Design review: a helical minibinder against a Thermaceae DUF309 protein

A tryptophan set just ahead of a glutamate-rich stretch of helix is the most distinctive residue of this site on the target, a DUF309 domain-containing protein from Thermaceae. The binder is a 71-residue minibinder that meets it with two helices. All structures and binding outcomes here are computational estimates, and none has been measured.

Target sequence: MAFTDTPAWREAQALWRAGRYWEVHEALEPLWHEAQGAERAFLQGVILLAAALHKARTSPTGGRRNYAKALRHLAPLPDVFHGVQVRALELEVHRALLDPGYTPCLPTVDFPS

Starting design: SRLRELLYRLLKRIRDPFKRLRDRYRREAAAAGPPGSPAGRAAAAAEEPVLRVLDPINDLYVEVVFGPASQ

Computed backbone of the complex, before any changes:
């Protein structure tokens, strides 16, 4: 079963859509704990992107720091990973860090933005 | 790594009581009224001190557990 077919991933997507970025890592922890290789790197990257969005609310520098860490984990991954558009996700978060009025999506091939 | 696993368990042990308290306040707030009502605002204010403790714990947790390269 792909990690994207799990309740934990669906919970993380729902939290992301609700702007509850700080809670995203709580939803993804079980997946991350059991994940290996590229899946583990992907989950670390997504967690750090969500942390960047949350931290930027009080510290733009802290947000940019977490964003840079996320990119290190995501850089080796292909542009699309398990139906998630990794490069589009990176751009969505970067735009949101520059523009507080922009709401970043979590882009998938079935629901591109 | 084994060090990351130990730090994960230690930090989770510190974080989880505050997470449970936050979750309790959120349940009570939901029962108290809509977020914009006087009861909802009072309930959100009660949660605020817990969030202020959780924020730096979660910052450290995220940096320590998820920040380092996997190897």
């Amino acid at each position: 079963m792909a990690f994207t077919d799990t309740p934990a991933w669906r919970e993380a997507q729902a939290l992301w859509r609700a702007g509850r970025y700080w809670e995203v890592h709580e939803a993804l922890e079980p997946l991350w704990h059991e994940a290996q290789g590229a899946e583990r790197a992907f989950l670390q990257g997504v967690i750090l992107l969500a942390a960047a969005l949350h931290k930027a609310r009080t510290s733009p520098t802290g947000g940019r720091r977490n964003y840079a860490k996320a990119l290190r984990h995501l850089a080796p991954l292909p542009d699309v990973f398990h139906g998630v558009q990794v490069r589009a996700l990176e751009l969505e978060v970067h735009r949101a860090l520059l523009d507080p009025g922009y709401t970043p999506c979590l882009p998938t091939v079935d629901f591109p933005s | 790594s084994r060090l990351r696993e130990l730090l994960y368990r230690l930090l989770k042990r510190i974080r989880d009581p505050f997470k449970r308290l936050r979750d309790r306040y959120r349940r009570e707030a939901a029962a108290a009224g809509p977020p914009g009502s006087p009861a909802g605002r009072a309930a959100a204010a009660a949660e605020e001190p817990v969030l202020r403790v959780l924020d730096p714990i979660n910052d450290l947790y995220v940096e320590v557990v998820f920040g380092p390269a996997s190897q």

That tryptophan is W22, and the target's glutamates are E23, E26 and E29. At the start, the binder's first helix pairs an arginine with each glutamate. Its second helix runs from target W22 toward a hydrophobic patch formed by target W32, I47 and L48. Each round mutates the baseline, meaning the best design so far.

Round 1. The short version for N58L: likely better binding. In the binder's second helix, N58 rests against target W22 and H25. Leucine keeps both contacts and also reaches target A51, which suggests that this spot suits a nonpolar side chain better than an amide. Nearby, binder R15 gains contact with target W22 and binder K19 forms a salt bridge to target E26, while other contacts with target H25 drop away. N58L joins the baseline.

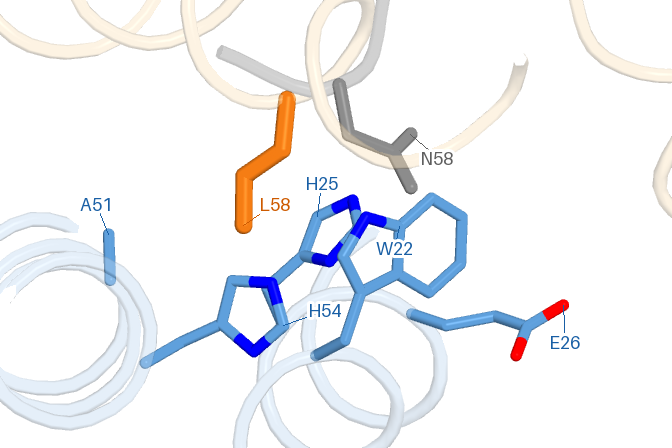
N58L, with the old side chain in gray, the new one in orange, and target W22, H25, E26, A51 and H54 in blue. Each close-up shows one of several predicted models, with close polar atoms joined by dashes; the text counts only contacts that most of the models share.

Round 2. The predicted affinity of the R22V and L54F variant falls sharply. In the baseline, binder R22 forms a salt bridge with target E26, while binder L54 lies against target W22 and shares a backbone hydrogen bond with it. Valine cannot supply the charge, and phenylalanine may crowd the tryptophan. The variant has no reliable placement on the target, so neither explanation can be checked, and both mutations are dropped.

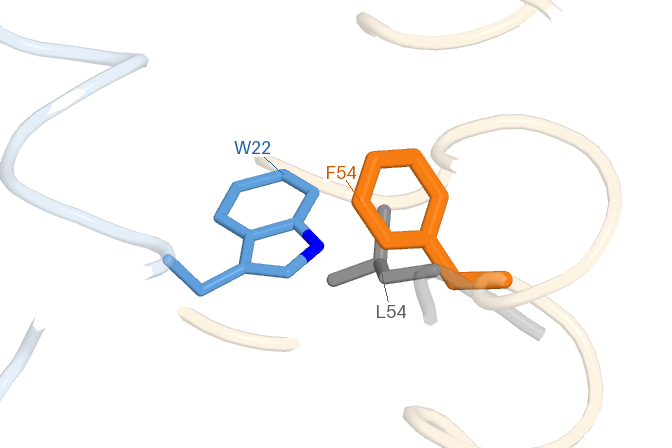
L54F beside target W22, with the variant laid onto the earlier design's pose.

Round 3. For L54N with E63A, the modelled effect on binding is strongly unfavorable. Asparagine puts a polar group where binder L54 covers target W22, and alanine removes the second-helix carboxylate that pairs with target K69. No dependable bound structure emerges, and this round alone cannot divide the loss between the two mutations. The baseline stays.

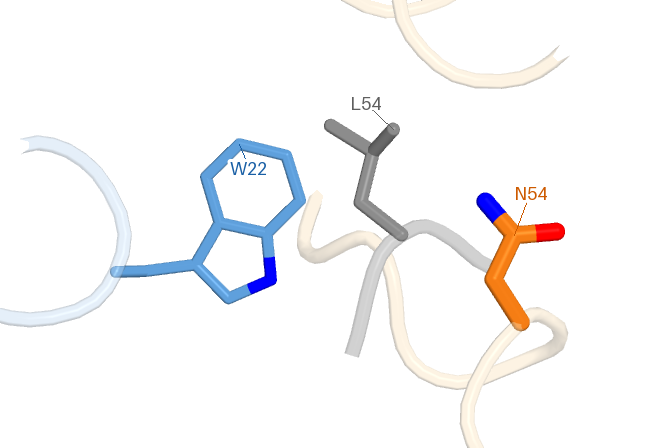
L54N and target W22, shown by overlaying the variant on the earlier pose.

Round 4. According to the prediction, the E5Q and L54G variant binds far worse than the baseline. Binder E5, early in the first helix, touches and hydrogen-bonds to target H33, which glutamine could in principle still do. Glycine leaves no side chain for target W22 and tends to loosen a helix, making it the likelier culprit. That remains an inference, since the variant's position is uncertain. Neither mutation is kept.

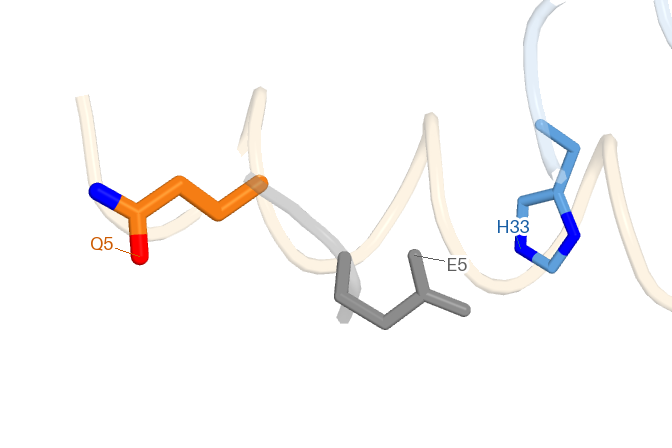
E5Q near target H33, with the variant superimposed on the earlier pose.

Round 5. With R26E and V65L, the binder is expected to bind much less tightly. Binder R26 sits near the like-charged target R20 but forms a salt bridge with target E23, so reversing its charge may relieve one repulsion only to create another. Binder V65 rests on target W32, where leucine may fit less well. The complex cannot be modelled with confidence, and the pair is set aside with the cause unresolved.

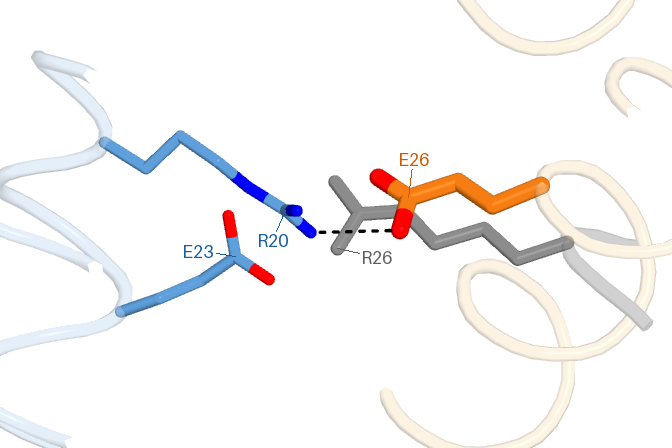
R26E with target R20 and E23.

Round 6. Assessed with F66Y, the binder is predicted to perform about like the baseline. At the end of the second helix, binder F66 nestles among target W32, Q44, I47 and L48, with backbone hydrogen bonds to target Q44 and H73. Tyrosine preserves all of this and adds packing and a hydrogen bond to target H25. The new bond may only repay the cost of taking a hydroxyl out of water. The baseline keeps phenylalanine.

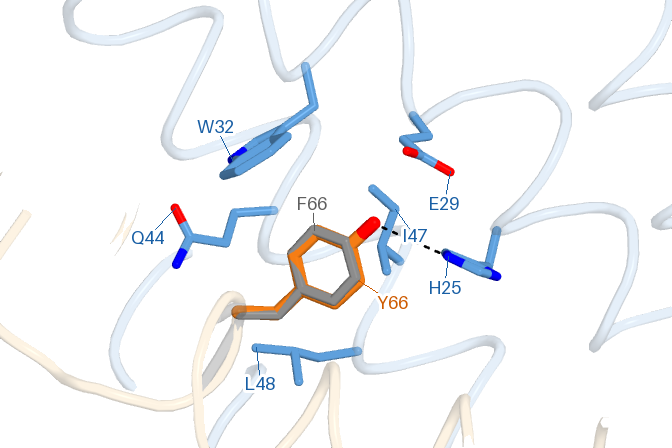
F66Y among target H25, E29, W32, Q44, I47 and L48.

Round 7. In short, V62Q likely means much worse binding. Binder V62, on the second helix, sits against target L48 and K69. With glutamine there, the binder finds no convincing position on the target. Because this is a lone mutation, the loss belongs to this position, plausibly because a longer, polar side chain is a poor match for the surface around target L48. Valine stays.

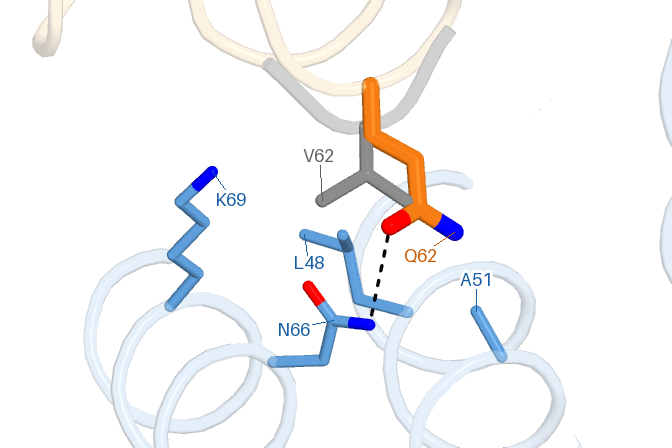
V62Q with target L48, A51, N66 and K69.

Round 8. The E5W variant's computed affinity for the target decreases. Binder E5 both contacts target H33 and hydrogen-bonds to it, whereas tryptophan only grazes the histidine. The large ring apparently finds too little to lie against to make up for the lost polar interaction, and the baseline retains E5.

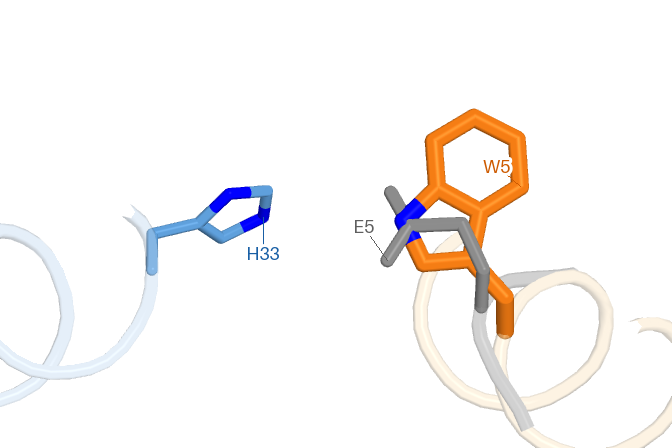
E5W next to target H33.

Round 9. For E63R, the predicted effect on binding is roughly neutral. The salt bridge from binder E63 to target K69 disappears, the arginine finds no lasting partner, and binder V62 also loses touch with that lysine. The bridge therefore seems to contribute little, as is common for charge pairs open to water. In hindsight, this points toward L54N as the trouble in round 3. E63R is not adopted.

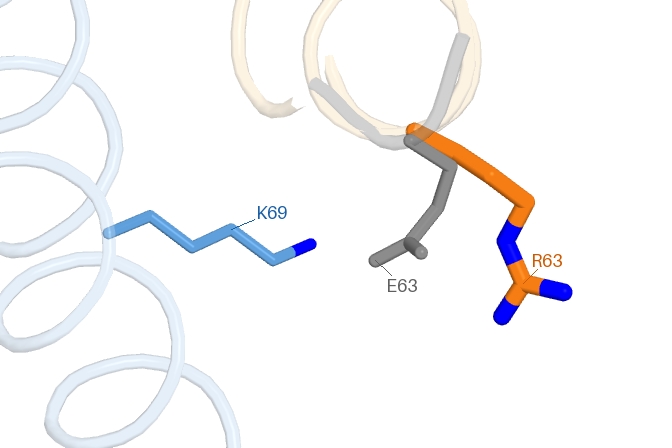
E63R next to target K69.

Round 10. The prediction has the K19Q and L58Q variant binding worse than the baseline. In the first helix, binder Q19 trades a salt bridge to target E26 for a hydrogen bond and no longer touches target W22. Binder Q58 keeps contact with that tryptophan but gives up target H25 and A51. Backbone hydrogen bonds to target W22 and H73 also go. Weaker charge pairing and poorer packing could both contribute, and neither mutation is kept.

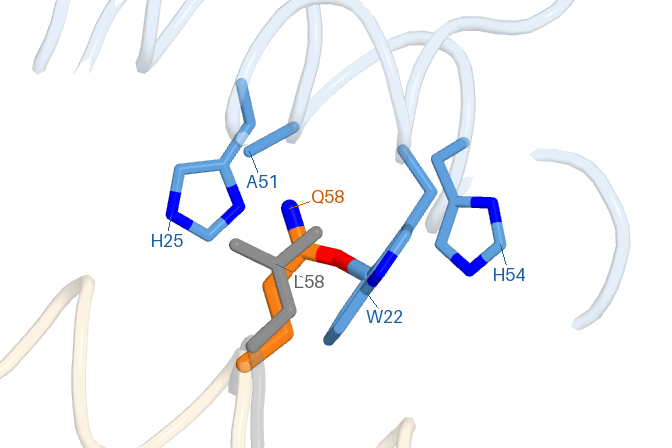
L58Q with target W22, H25, A51 and H54.

Round 11. With Y61K, the binder is expected to bind more tightly. Binder Y61, in the second helix, only brushes target H25 and E29 in the baseline. Lysine hydrogen-bonds to the histidine, lies along the glutamate and forms a salt bridge with it. A flexible, positive side chain seems to suit this acidic stretch better than a loosely engaged ring. Binder D55 also gains a backbone hydrogen bond to target W22, although binder K19 loses its salt bridge to target E26. Y61K joins N58L in the baseline.

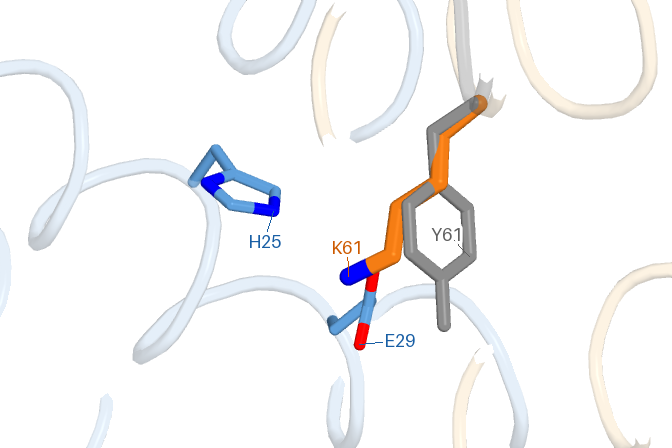
Y61K with target H25 and E29.

Round 12. Assessed with R15K and L54V, the binder is predicted to fall far short of the baseline. Both substitutions look conservative, yet the variant yields no trustworthy bound arrangement. Lysine may not reproduce the salt bridge from binder R15, in the first helix, to target E29. Valine is shorter than leucine and less at home in a helix, so it may cover target W22 poorly. Either could be responsible, and the baseline stands.

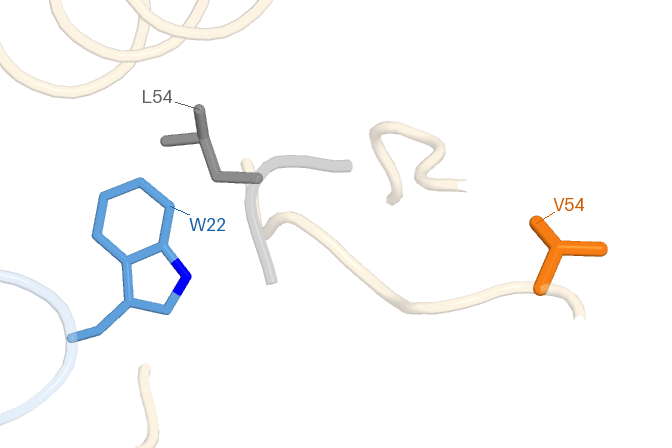
L54V beside target W22, with the variant placed on the earlier design's pose.

Round 13. The short version for R26H with F66Y: likely much worse binding. Binder H26 touches and hydrogen-bonds to target R20, but the salt bridge to target E23 is gone. Binder Y66 stays in the hydrophobic patch and hydrogen-bonds to target E29, while binder K61 stops packing against that glutamate. Since F66Y alone is neutral in round 6, suspicion falls on R26H, though the baseline has changed in between. The pair is dropped.

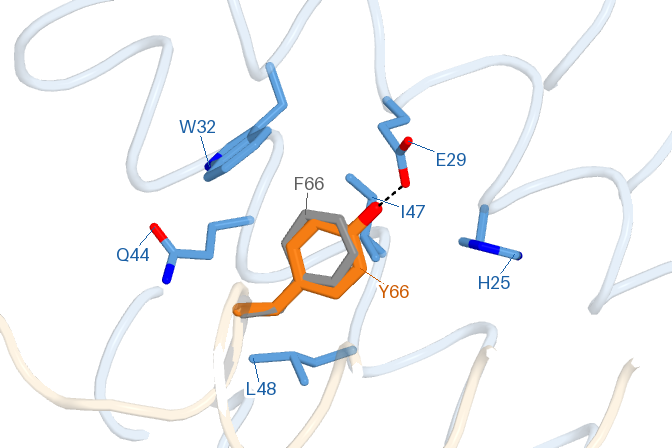
F66Y surrounded by target H25, E29, W32, Q44, I47 and L48.

Round 14. The modelled affinity of the F66V and S70A variant drops steeply. Binder V66 still touches target W32 and Q44, but no longer reaches target E29, I47 or L48, and its backbone bond to target H73 is lost. Binder S70, in the terminal loop, only skims that histidine, and alanine makes no steady contact. Losing the ring is the more plausible cause, although it is not isolated here. Neither mutation carries forward.

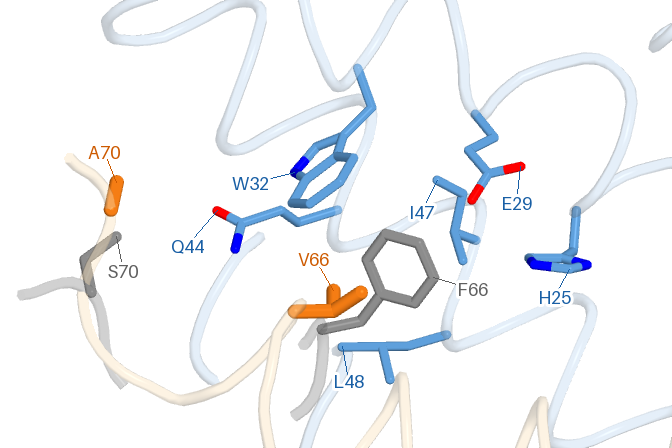
F66V and S70A, with target H25, E29, W32, Q44, I47 and L48.

Round 15. For L54R with D59E, the computed effect on binding is strongly unfavorable. Arginine brings a charge to the spot where binder L54 meets target W22. Glutamate keeps the charge of binder D59 but lengthens it, which could disturb its packing and salt bridge with target K55. The variant does not settle into a credible complex, so these reasons remain conjecture. The baseline is unchanged.

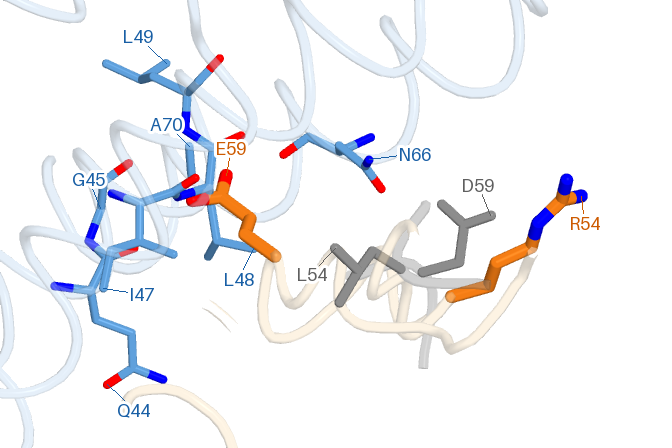
D59E and L54R laid onto the earlier pose, with target residues including Q44, I47, L48 and N66.

Round 16. According to the prediction, the K19E variant binds far worse than the baseline. Binder K19 rests against target E26, by now without a salt bridge. Glutamate keeps that contact and even adds one with target W22, but it places two negative charges close together. Repulsion is the natural reading, and the loss of the backbone bond from binder D55 to target W22 may add to it. Lysine stays.

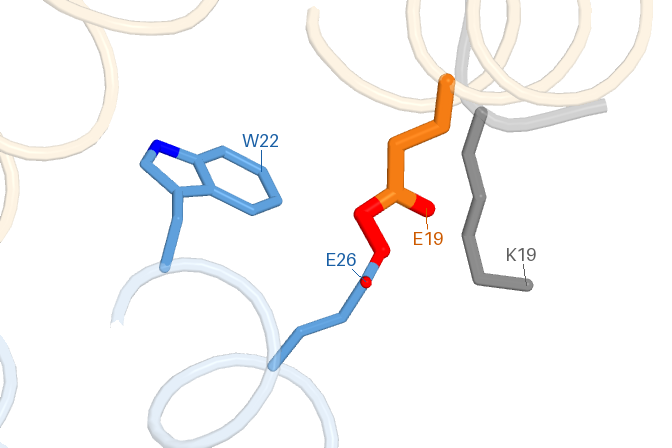
K19E with target W22 and E26.

Round 17. With F66G, the binder is expected to bind much less tightly. The ring's contacts with target E29, W32, Q44, I47 and L48 give way to faint ones with target L48 and H73. Binder V65 picks up target Q44, but farther along the interface the backbone bonds to target W22 are lost. This suggests that the ring helps seat the whole second helix, although glycine's flexibility may also matter. The mutation is discarded.

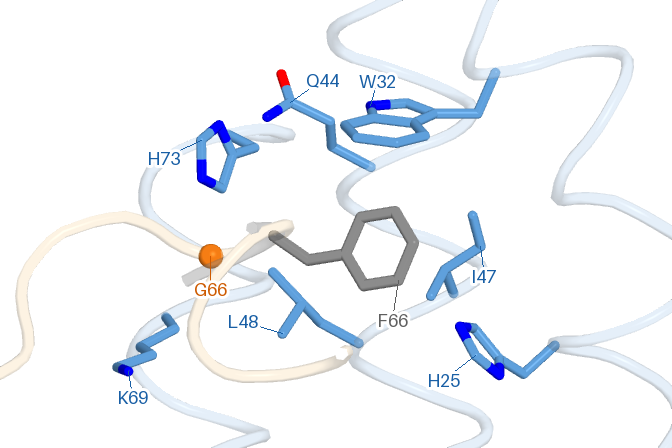
F66G with target H25, W32, Q44, I47, L48, K69 and H73.

Round 18. Assessed with L6R and F66Y, the binder is predicted to outperform the baseline. Binder Y66 keeps the phenylalanine's contacts, adds target H25 and hydrogen-bonds to target E29. Binder position 6, in the first helix, has no steady contact as either leucine or arginine. Extra positive charge might help at a distance, or tyrosine might work better alongside binder K61. The contacts do not settle it, since the same hydrogen bond appears in round 13. Both mutations are kept, and the credit belongs to the pair.

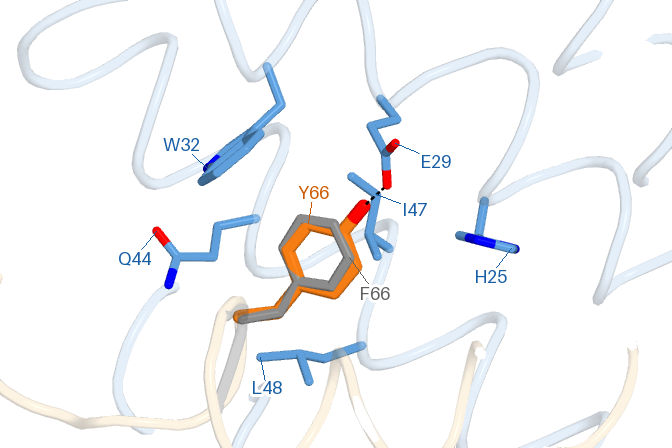
F66Y against target H25, E29, W32, Q44, I47 and L48.

The best design overall comes from round 18 and carries L6R, N58L, Y61K and F66Y. It is predicted to bind far better than the starting design, and its interface is modelled with confidence.

Final design: SRLRERLYRLLKRIRDPFKRLRDRYRREAAAAGPPGSPAGRAAAAAEEPVLRVLDPILDLKVEVVYGPASQ

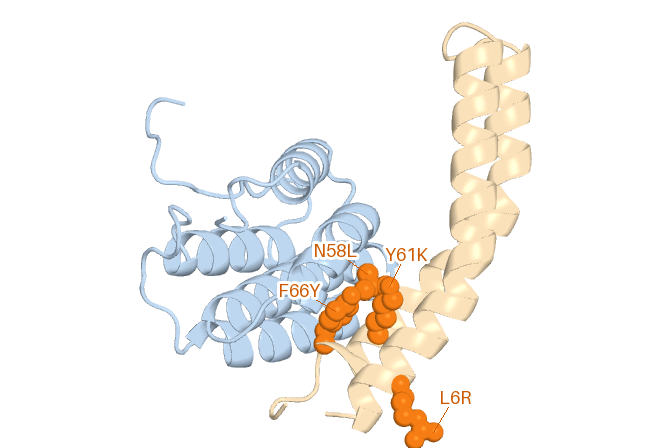
The whole final complex, with the target in pale blue, the binder in pale orange and the side chains that differ from the start as orange spheres.

Against this target, the predictions favor a nonpolar face along the binder's second helix. Binder position 66 needs an aromatic ring, phenylalanine or tyrosine, to span target W32, Q44, I47 and L48, and variants with small residues there fare badly. Binder V62 against target L48 is much preferred to glutamine, and leucine at binder position 58 suits target W22, H25 and A51 better than asparagine. Binder L54 is best left on target W22: every variant that replaces it loses a reliable placement, although each also carries a second mutation.

Around that face, the predictions favor positive side chains opposite the target's glutamates. Binder R15 and K61 meet target E29, binder K19 and R22 meet target E26, and binder R26 meets target E23. Single mutations support the two lysines, while the case for the arginines rests on paired changes. At the edges, binder E5 serves target H33 better than tryptophan does, and the salt bridge from binder E63 appears dispensable. The changes to avoid are those that put negative charge opposite the glutamates, bring polar side chains onto the nonpolar face, or remove the ring at binder position 66.